Client: My target is a GNAT family acetyltransferase from Loigolactobacillus, possibly just one domain of it: MSDEEVTIRQAIPTDAAEIMKVMAKLGQETSYLLVDGNNDGMTEAFEQEQLADIYASTNNTLLVALAGKQIIGIARVIAGQEAQIQHIGELGISILQAYWGLGLGSAMMAELISWAEKESILRRLELTVQARNERAIHLYQKFDFQVEGKLERGFHDEQAGFLQVLLMAKMIN

The starting design is a 67-residue minibinder: MLTLSVSEADGRLTLRARSSDPDGEEFAEAIIEGDDVSVEFSGDDPYFELMAEPWMLENIERWLRRR

Where do they meet?

Consultant: The binder's first strand pairs with the target's strand from Ser2 to Ile8. The binder's helix lies across the target's Leu102–Gly103 loop and the helix that follows, out to Lys118. The structures and binding outcomes here are all predictions, with no affinity measurements behind them. Each step alters the binder and is compared with the reference, the best design so far.

Client: What does p.Leu2Lys do? Leu2 pairs backbones with target Ile8 and packs against Ile8 and Glu111.

Consultant: The modelled interaction gets stronger, and this becomes the reference. Lys2 keeps the pairing and forms a salt bridge with target Glu111, which probably suits that acid better than a hydrocarbon neighbour does.

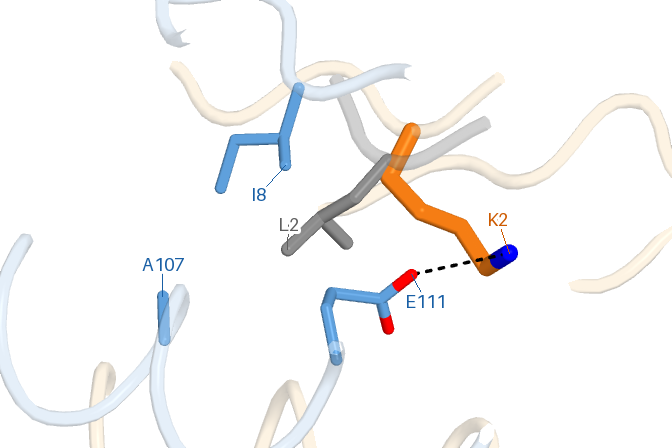
Binder p.Leu2Lys near target Ile8 and Glu111, with the old side chain gray, the new one orange and target residues blue. In every panel, a dashed line is a polar contact in that particular model; the text counts only contacts that most of the models share.

Client: How about p.Met1Asn, p.Leu4Tyr and p.Trp55Asn together? Met1 touches target Thr7, Leu4 pairs with Val6, and Trp55 rests on Gly103 while hydrogen-bonding to the Leu102 backbone.

Consultant: The variant is predicted to bind far worse, with no reliable placement on the target. Strand and helix are both altered, so no single replacement can be blamed.

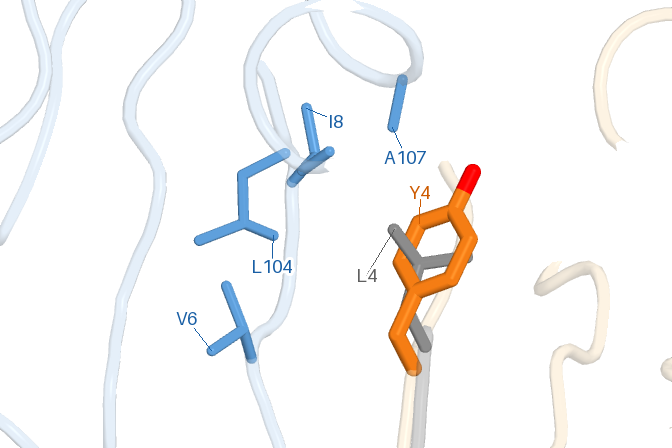
Binder p.Leu4Tyr with target Val6, Ile8, Leu104 and Ala107.

Client: And p.Tyr47His? Tyr47 lies against target Ser114, Glu117 and Lys118, with a hydrogen bond to Glu117.

Consultant: That is predicted to be helpful, so it is carried forward. His47 keeps the same neighbours without the hydrogen bond. A smaller polar ring may fit this charged patch more comfortably, though the contacts show no clear gain.

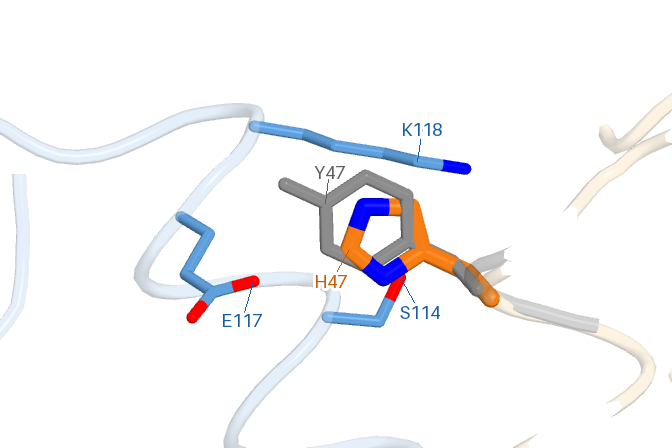
Binder p.Tyr47His beside target Ser114, Glu117 and Lys118.

Client: What happens with p.Lys2Tyr, where Lys2 pairs with target Ile8 and bridges to Glu111?

Consultant: The modelled interaction gets much weaker, and the binder has no dependable pose. Tyrosine cannot form that salt bridge, and its ring may be awkward here.

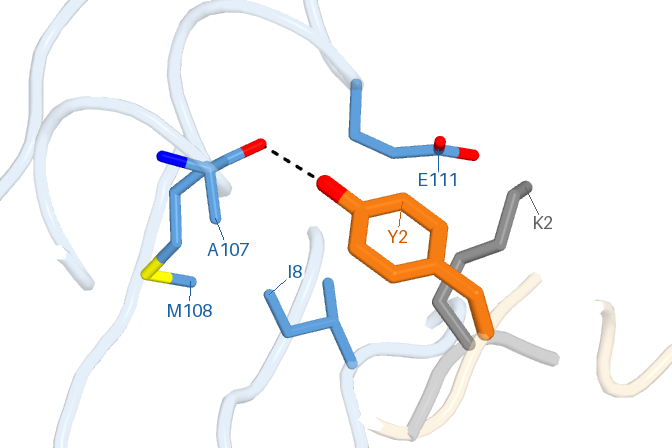
Binder p.Lys2Tyr with target Ile8, Ala107, Met108 and Glu111.

Client: Leu50 only grazes target Ala110 and Phe143. What comes of p.Leu50Arg?

Consultant: This design is predicted to bind better and takes over as the reference. Arg50 packs against target Ile113 and Phe143, hydrogen-bonds to Ser114 and forms a salt bridge with Glu117. Binder His47 also gains a bond to Ser114, while binder Asp45 loses its bridge to Lys118. Arginine's long stem and charged tip seem well matched to a patch that is partly greasy and partly acidic.

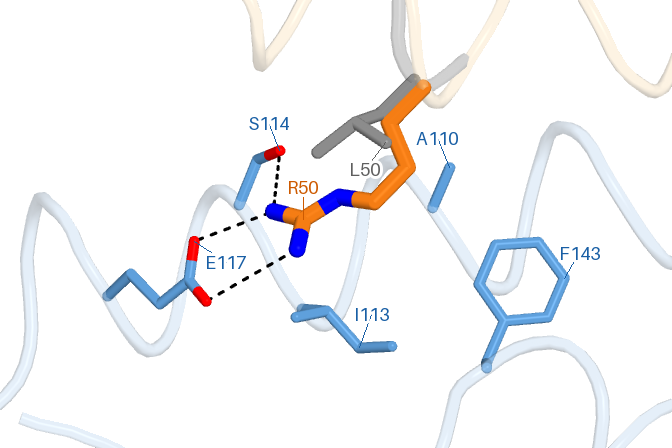
Binder p.Leu50Arg among target Ile113, Ser114, Glu117 and Phe143.

Client: What about p.Glu8Asp? Glu8 pairs with the backbone of target Ser2.

Consultant: On its own it is predicted to be harmful. Asp8 keeps the pairing, so the contacts offer no explanation.

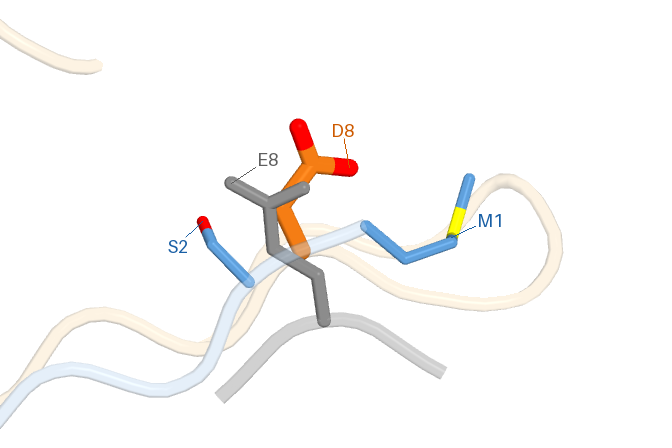
Binder p.Glu8Asp next to target Met1 and Ser2.

Client: Thr3 leans on target Glu5. How does p.Thr3Asp fare?

Consultant: It is predicted to bind much worse. Asp3 puts a negative charge near Glu5, and the pairing shifts: Asp3 now bonds to target Val6, and binder Met1 takes Ile8 from Lys2. Repulsion may contribute, but the slipped strand could matter more.

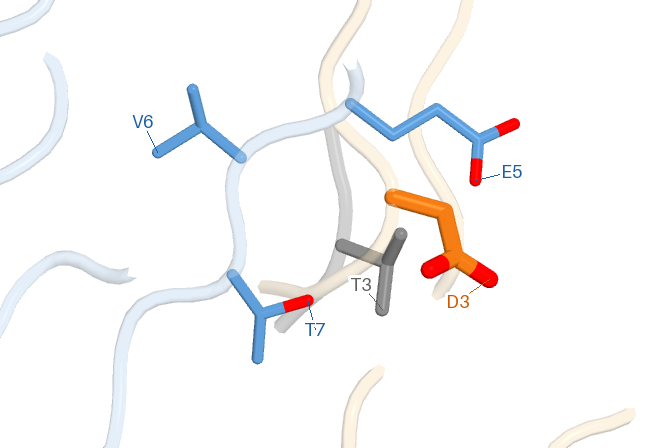
Binder p.Thr3Asp alongside target Glu5, Val6 and Thr7.

Client: In the reference, Glu58 touches target Gly103, hydrogen-bonds to Ser106 and makes a salt bridge with Lys142. What does p.Glu58Leu do?

Consultant: The modelled interaction gets far weaker. Leu58 rests on target Leu102 and Gly103, which apparently does not make up for the lost polar bonds.

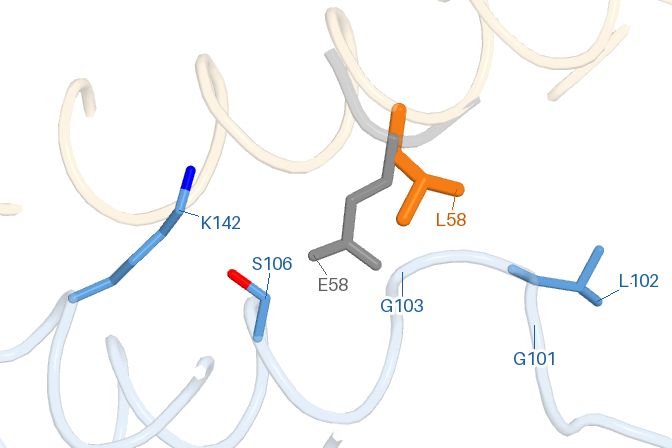
Binder p.Glu58Leu near target Leu102, Gly103, Ser106 and Lys142.

Client: And p.Leu4Ile, where Leu4 pairs with target Val6?

Consultant: That is predicted to be very harmful. Ile4 keeps the pairing and adds contact with target Leu104 and Ala107, but binder Lys2 stops packing on Glu111 and His47 loses its bond to Ser114. Branching close to the backbone may nudge the binder out of position.

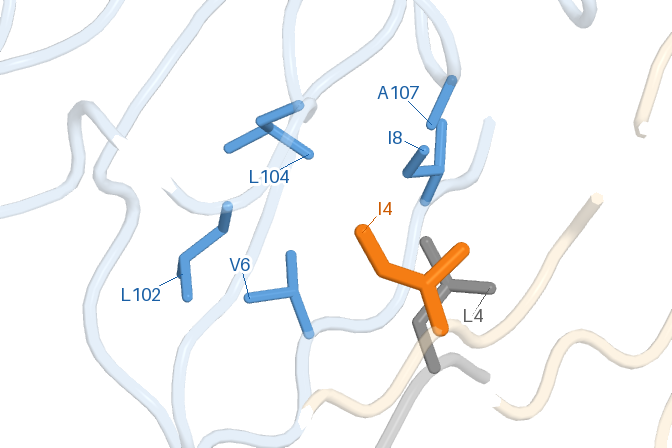
Binder p.Leu4Ile with target Val6, Leu104 and Ala107.

Client: What of p.Lys2Leu? Lys2 still holds target Ile8 by the backbone and Glu111 by charge.

Consultant: Restoring leucine makes the modelled interaction much weaker. Leu2 packs on both residues without a salt bridge, and binder Arg50 loses its contacts with target Ile113, Ser114 and Phe143. The charge pair may help seat the helix too.

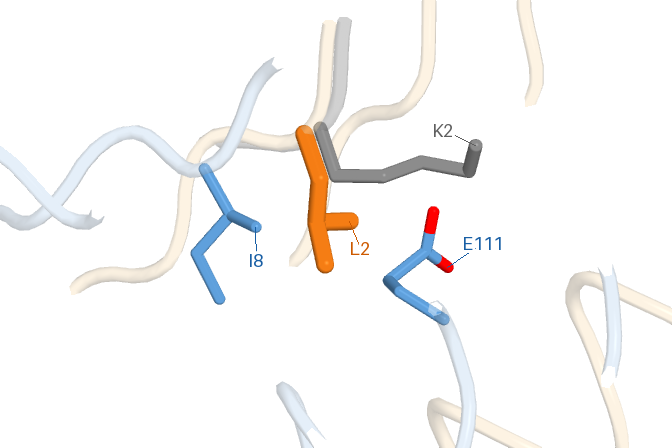
Binder p.Lys2Leu beside target Ile8 and Glu111.

Client: Ala9 sits against target Met1. What follows from p.Ala9Val?

Consultant: The variant is predicted to bind far worse, and its position on the target becomes uncertain. Room at this end of the strand may be limited, but no contacts confirm that.

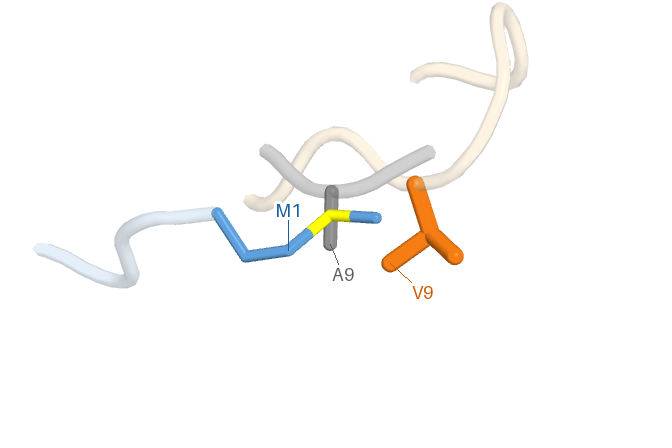
Binder p.Ala9Val next to target Met1.

Client: How does p.Leu4Phe go, at the residue paired with target Val6?

Consultant: It is predicted to be strongly harmful. Phe4 keeps the pairing and reaches target Ile8 and Ala107, while binder Arg50 comes away from Ile113, Ser114 and Phe143. As with isoleucine, extra packing here seems to cost contacts elsewhere.

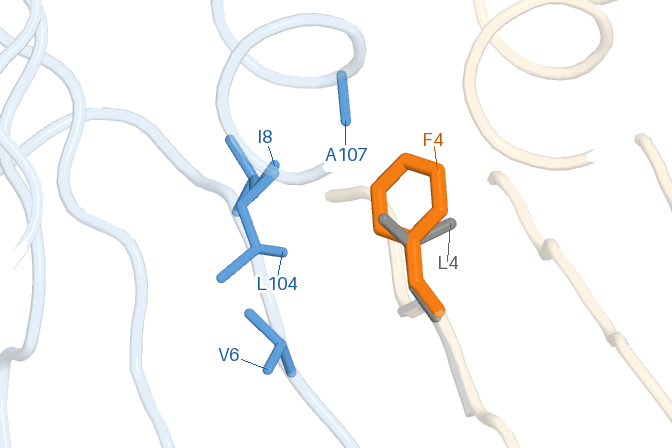
Binder p.Leu4Phe with target Val6, Ile8, Leu104 and Ala107.

Client: Asn59 hydrogen-bonds to the backbone of target Leu102. What about p.Asn59Asp?

Consultant: The modelled interaction gets far weaker, with no trustworthy pose. If the amide donates its hydrogen bond to a backbone carbonyl, aspartate could not substitute and would bring a negative charge to that oxygen.

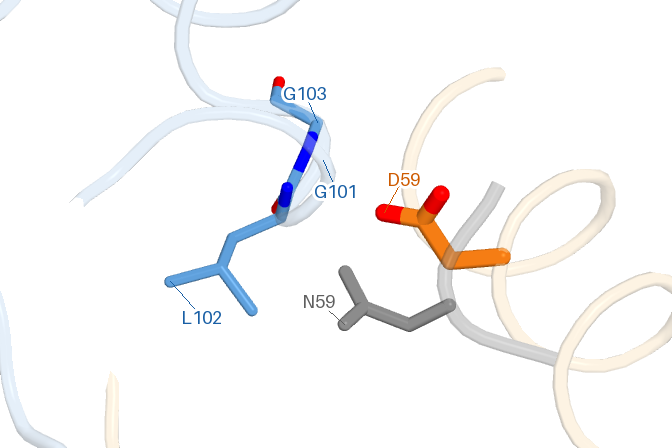
Binder p.Asn59Asp, laid onto the earlier design's pose, by target Gly101, Leu102 and Gly103.

Client: Take p.Thr3Val, p.Val6Leu and p.Asp10Tyr together. Thr3 touches target Glu5, Val6 pairs with Glu4, and Asp10, in a loop, has no lasting target contact.

Consultant: The combination is predicted to bind much worse and finds no convincing placement. The pairing strand may be disturbed, but the replacements cannot be judged separately.

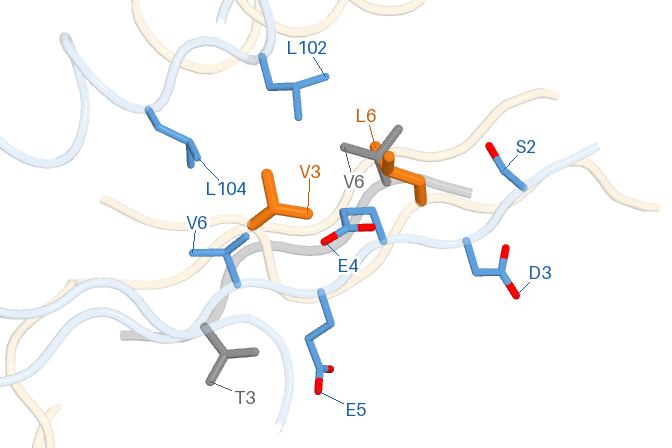
Binder p.Val6Leu and p.Thr3Val, laid onto the earlier design's pose, along target Ser2 to Val6.

Client: What does p.Glu58Asp do, given Glu58's contacts with target Gly103, Ser106 and Lys142?

Consultant: It is predicted to bind worse. Asp58 keeps the bonds to Ser106 and Lys142 but leaves Gly103, and binder His47 and Arg50 each lose contact with target Ser114. The shorter side chain may shift the helix to reach its partners.

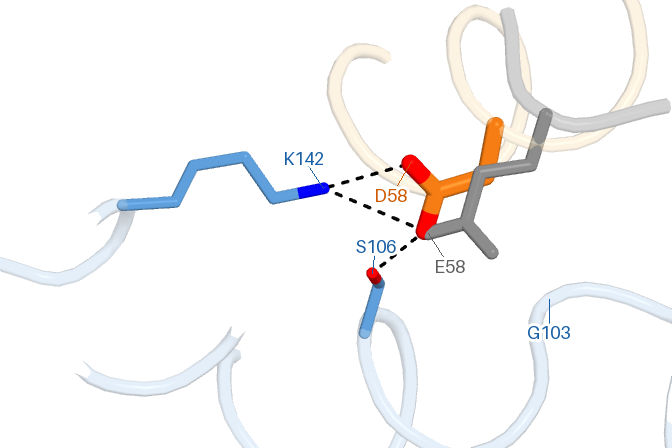
Binder p.Glu58Asp near target Gly103, Ser106 and Lys142.

Client: And p.His47Val? His47 hydrogen-bonds to target Ser114 and also lies against Glu117 and Lys118.

Consultant: The modelled interaction gets much weaker. Val47 touches only Lys118, and binder Arg50 loses its hold on target Ile113, Ser114 and Phe143. Valine is probably too short and too nonpolar to cover this patch as either ring does.

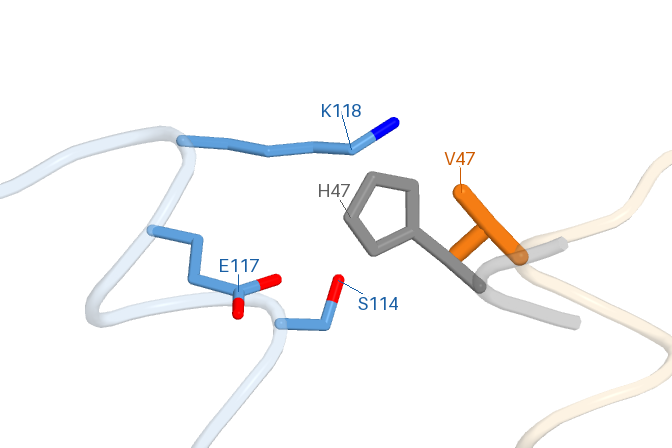
Binder p.His47Val beside target Ser114, Glu117 and Lys118.

Client: How about p.Thr3Asn, where Thr3 rests on target Glu5?

Consultant: That is predicted to be very harmful. Asn3 hydrogen-bonds to Glu5, yet the strand slips as with aspartate, and binder Lys2 loses its pairing with target Ile8 and its packing on Glu111. Since asparagine is neutral, repulsion cannot explain both results. Threonine's preference for strands more likely keeps the pairing in register.

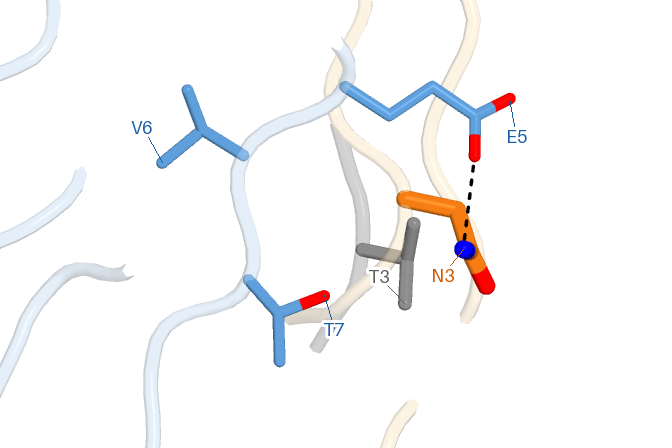
Binder p.Thr3Asn alongside target Glu5, Val6 and Thr7.

Client: What happens with p.Glu8Asp, p.Leu57Glu and p.Glu58Tyr together? Glu8 pairs with target Ser2, Leu57 makes no regular target contact, and Glu58 meets Gly103, Ser106 and Lys142.

Consultant: The modelled interaction gets stronger, and all three enter the reference. Tyr58 lies across target Gly101, Leu102 and Gly103, Asp8 keeps its pairing, and Glu57 stays clear of the target. Binder Asp23 comes near the like charge of target Glu111. A flat ring may cover the glycine-rich loop better than leucine does, but neither Tyr58 nor Glu57 is tested alone, and Asp8 by itself is predicted to be harmful, so the gain belongs to the set.

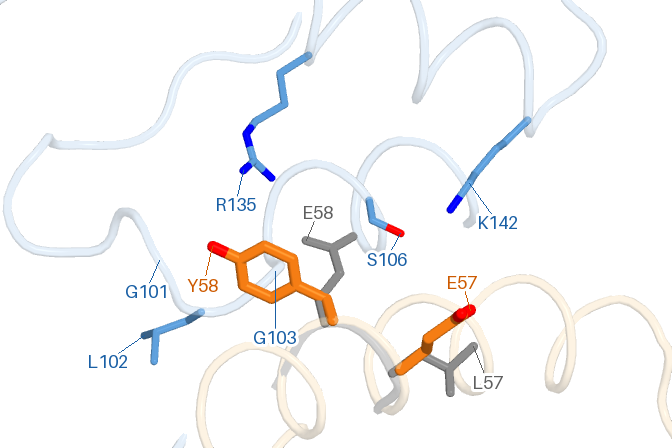
Binder p.Glu58Tyr and p.Leu57Glu with target Gly101, Leu102, Gly103, Ser106 and Lys142.

Client: And p.Lys2His, replacing the lysine that pairs with target Ile8 and bridges to Glu111?

Consultant: It is predicted to bind far worse. His2 keeps the pairing and hydrogen-bonds to Glu111, but the salt bridge goes, as does binder Met51's contact with that residue. Shorter and mostly neutral, histidine seems a poor substitute for a full positive charge.

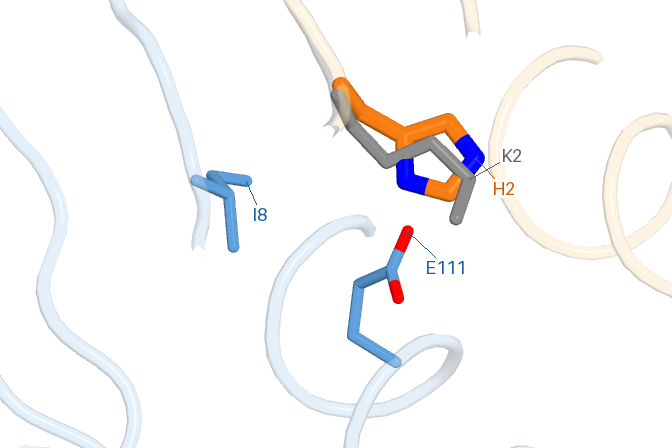
Binder p.Lys2His beside target Ile8 and Glu111.

Client: Which design comes out best overall?

Consultant: The one carrying p.Leu2Lys, p.Glu8Asp, p.Tyr47His, p.Leu50Arg, p.Leu57Glu and p.Glu58Tyr. It has a confidently modelled interface and is predicted to bind far better than the start: MKTLSVSDADGRLTLRARSSDPDGEEFAEAIIEGDDVSVEFSGDDPHFERMAEPWMEYNIERWLRRR

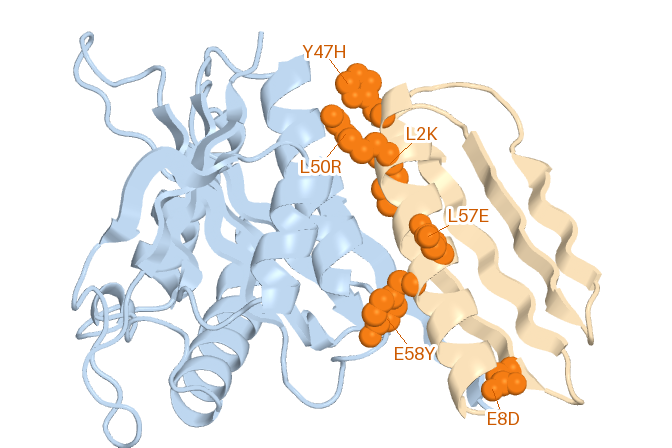
The whole final complex, with the target pale blue, the binder pale orange and side chains that differ from the start as orange spheres.

Client: So what does this target want from a binder?

Consultant: The predictions favor a strand held in register, with binder positions 2, 4, 6 and 8 pairing with target Ile8, Val6, Glu4 and Ser2. Along it they prefer lysine at 2 for target Glu111, strand-friendly threonine at 3, leucine at 4 and small alanine at 9.

On the binder's helix they favor a compact polar ring, histidine, at 47 against target Ser114, Glu117 and Lys118, and arginine at 50 to combine packing on Ile113 and Phe143 with a salt bridge to Glu117. Binder Met51 covers target Ala107 to Glu111, while Trp55, Asn59 and Arg62 hold the Gly101–Gly103 loop, though of these only Asn59 is tested alone. Tyrosine at 58 joins them, supported only in combination with Asp8 and Glu57.

They disfavor losing the positive charge at binder position 2, aspartate or asparagine at 3, isoleucine or phenylalanine at 4, valine at 9 or 47, leucine or aspartate at 58, and aspartate at 59. Above all, they argue against gaining a local contact at the price of shifting the strand or loosening His47 and Arg50.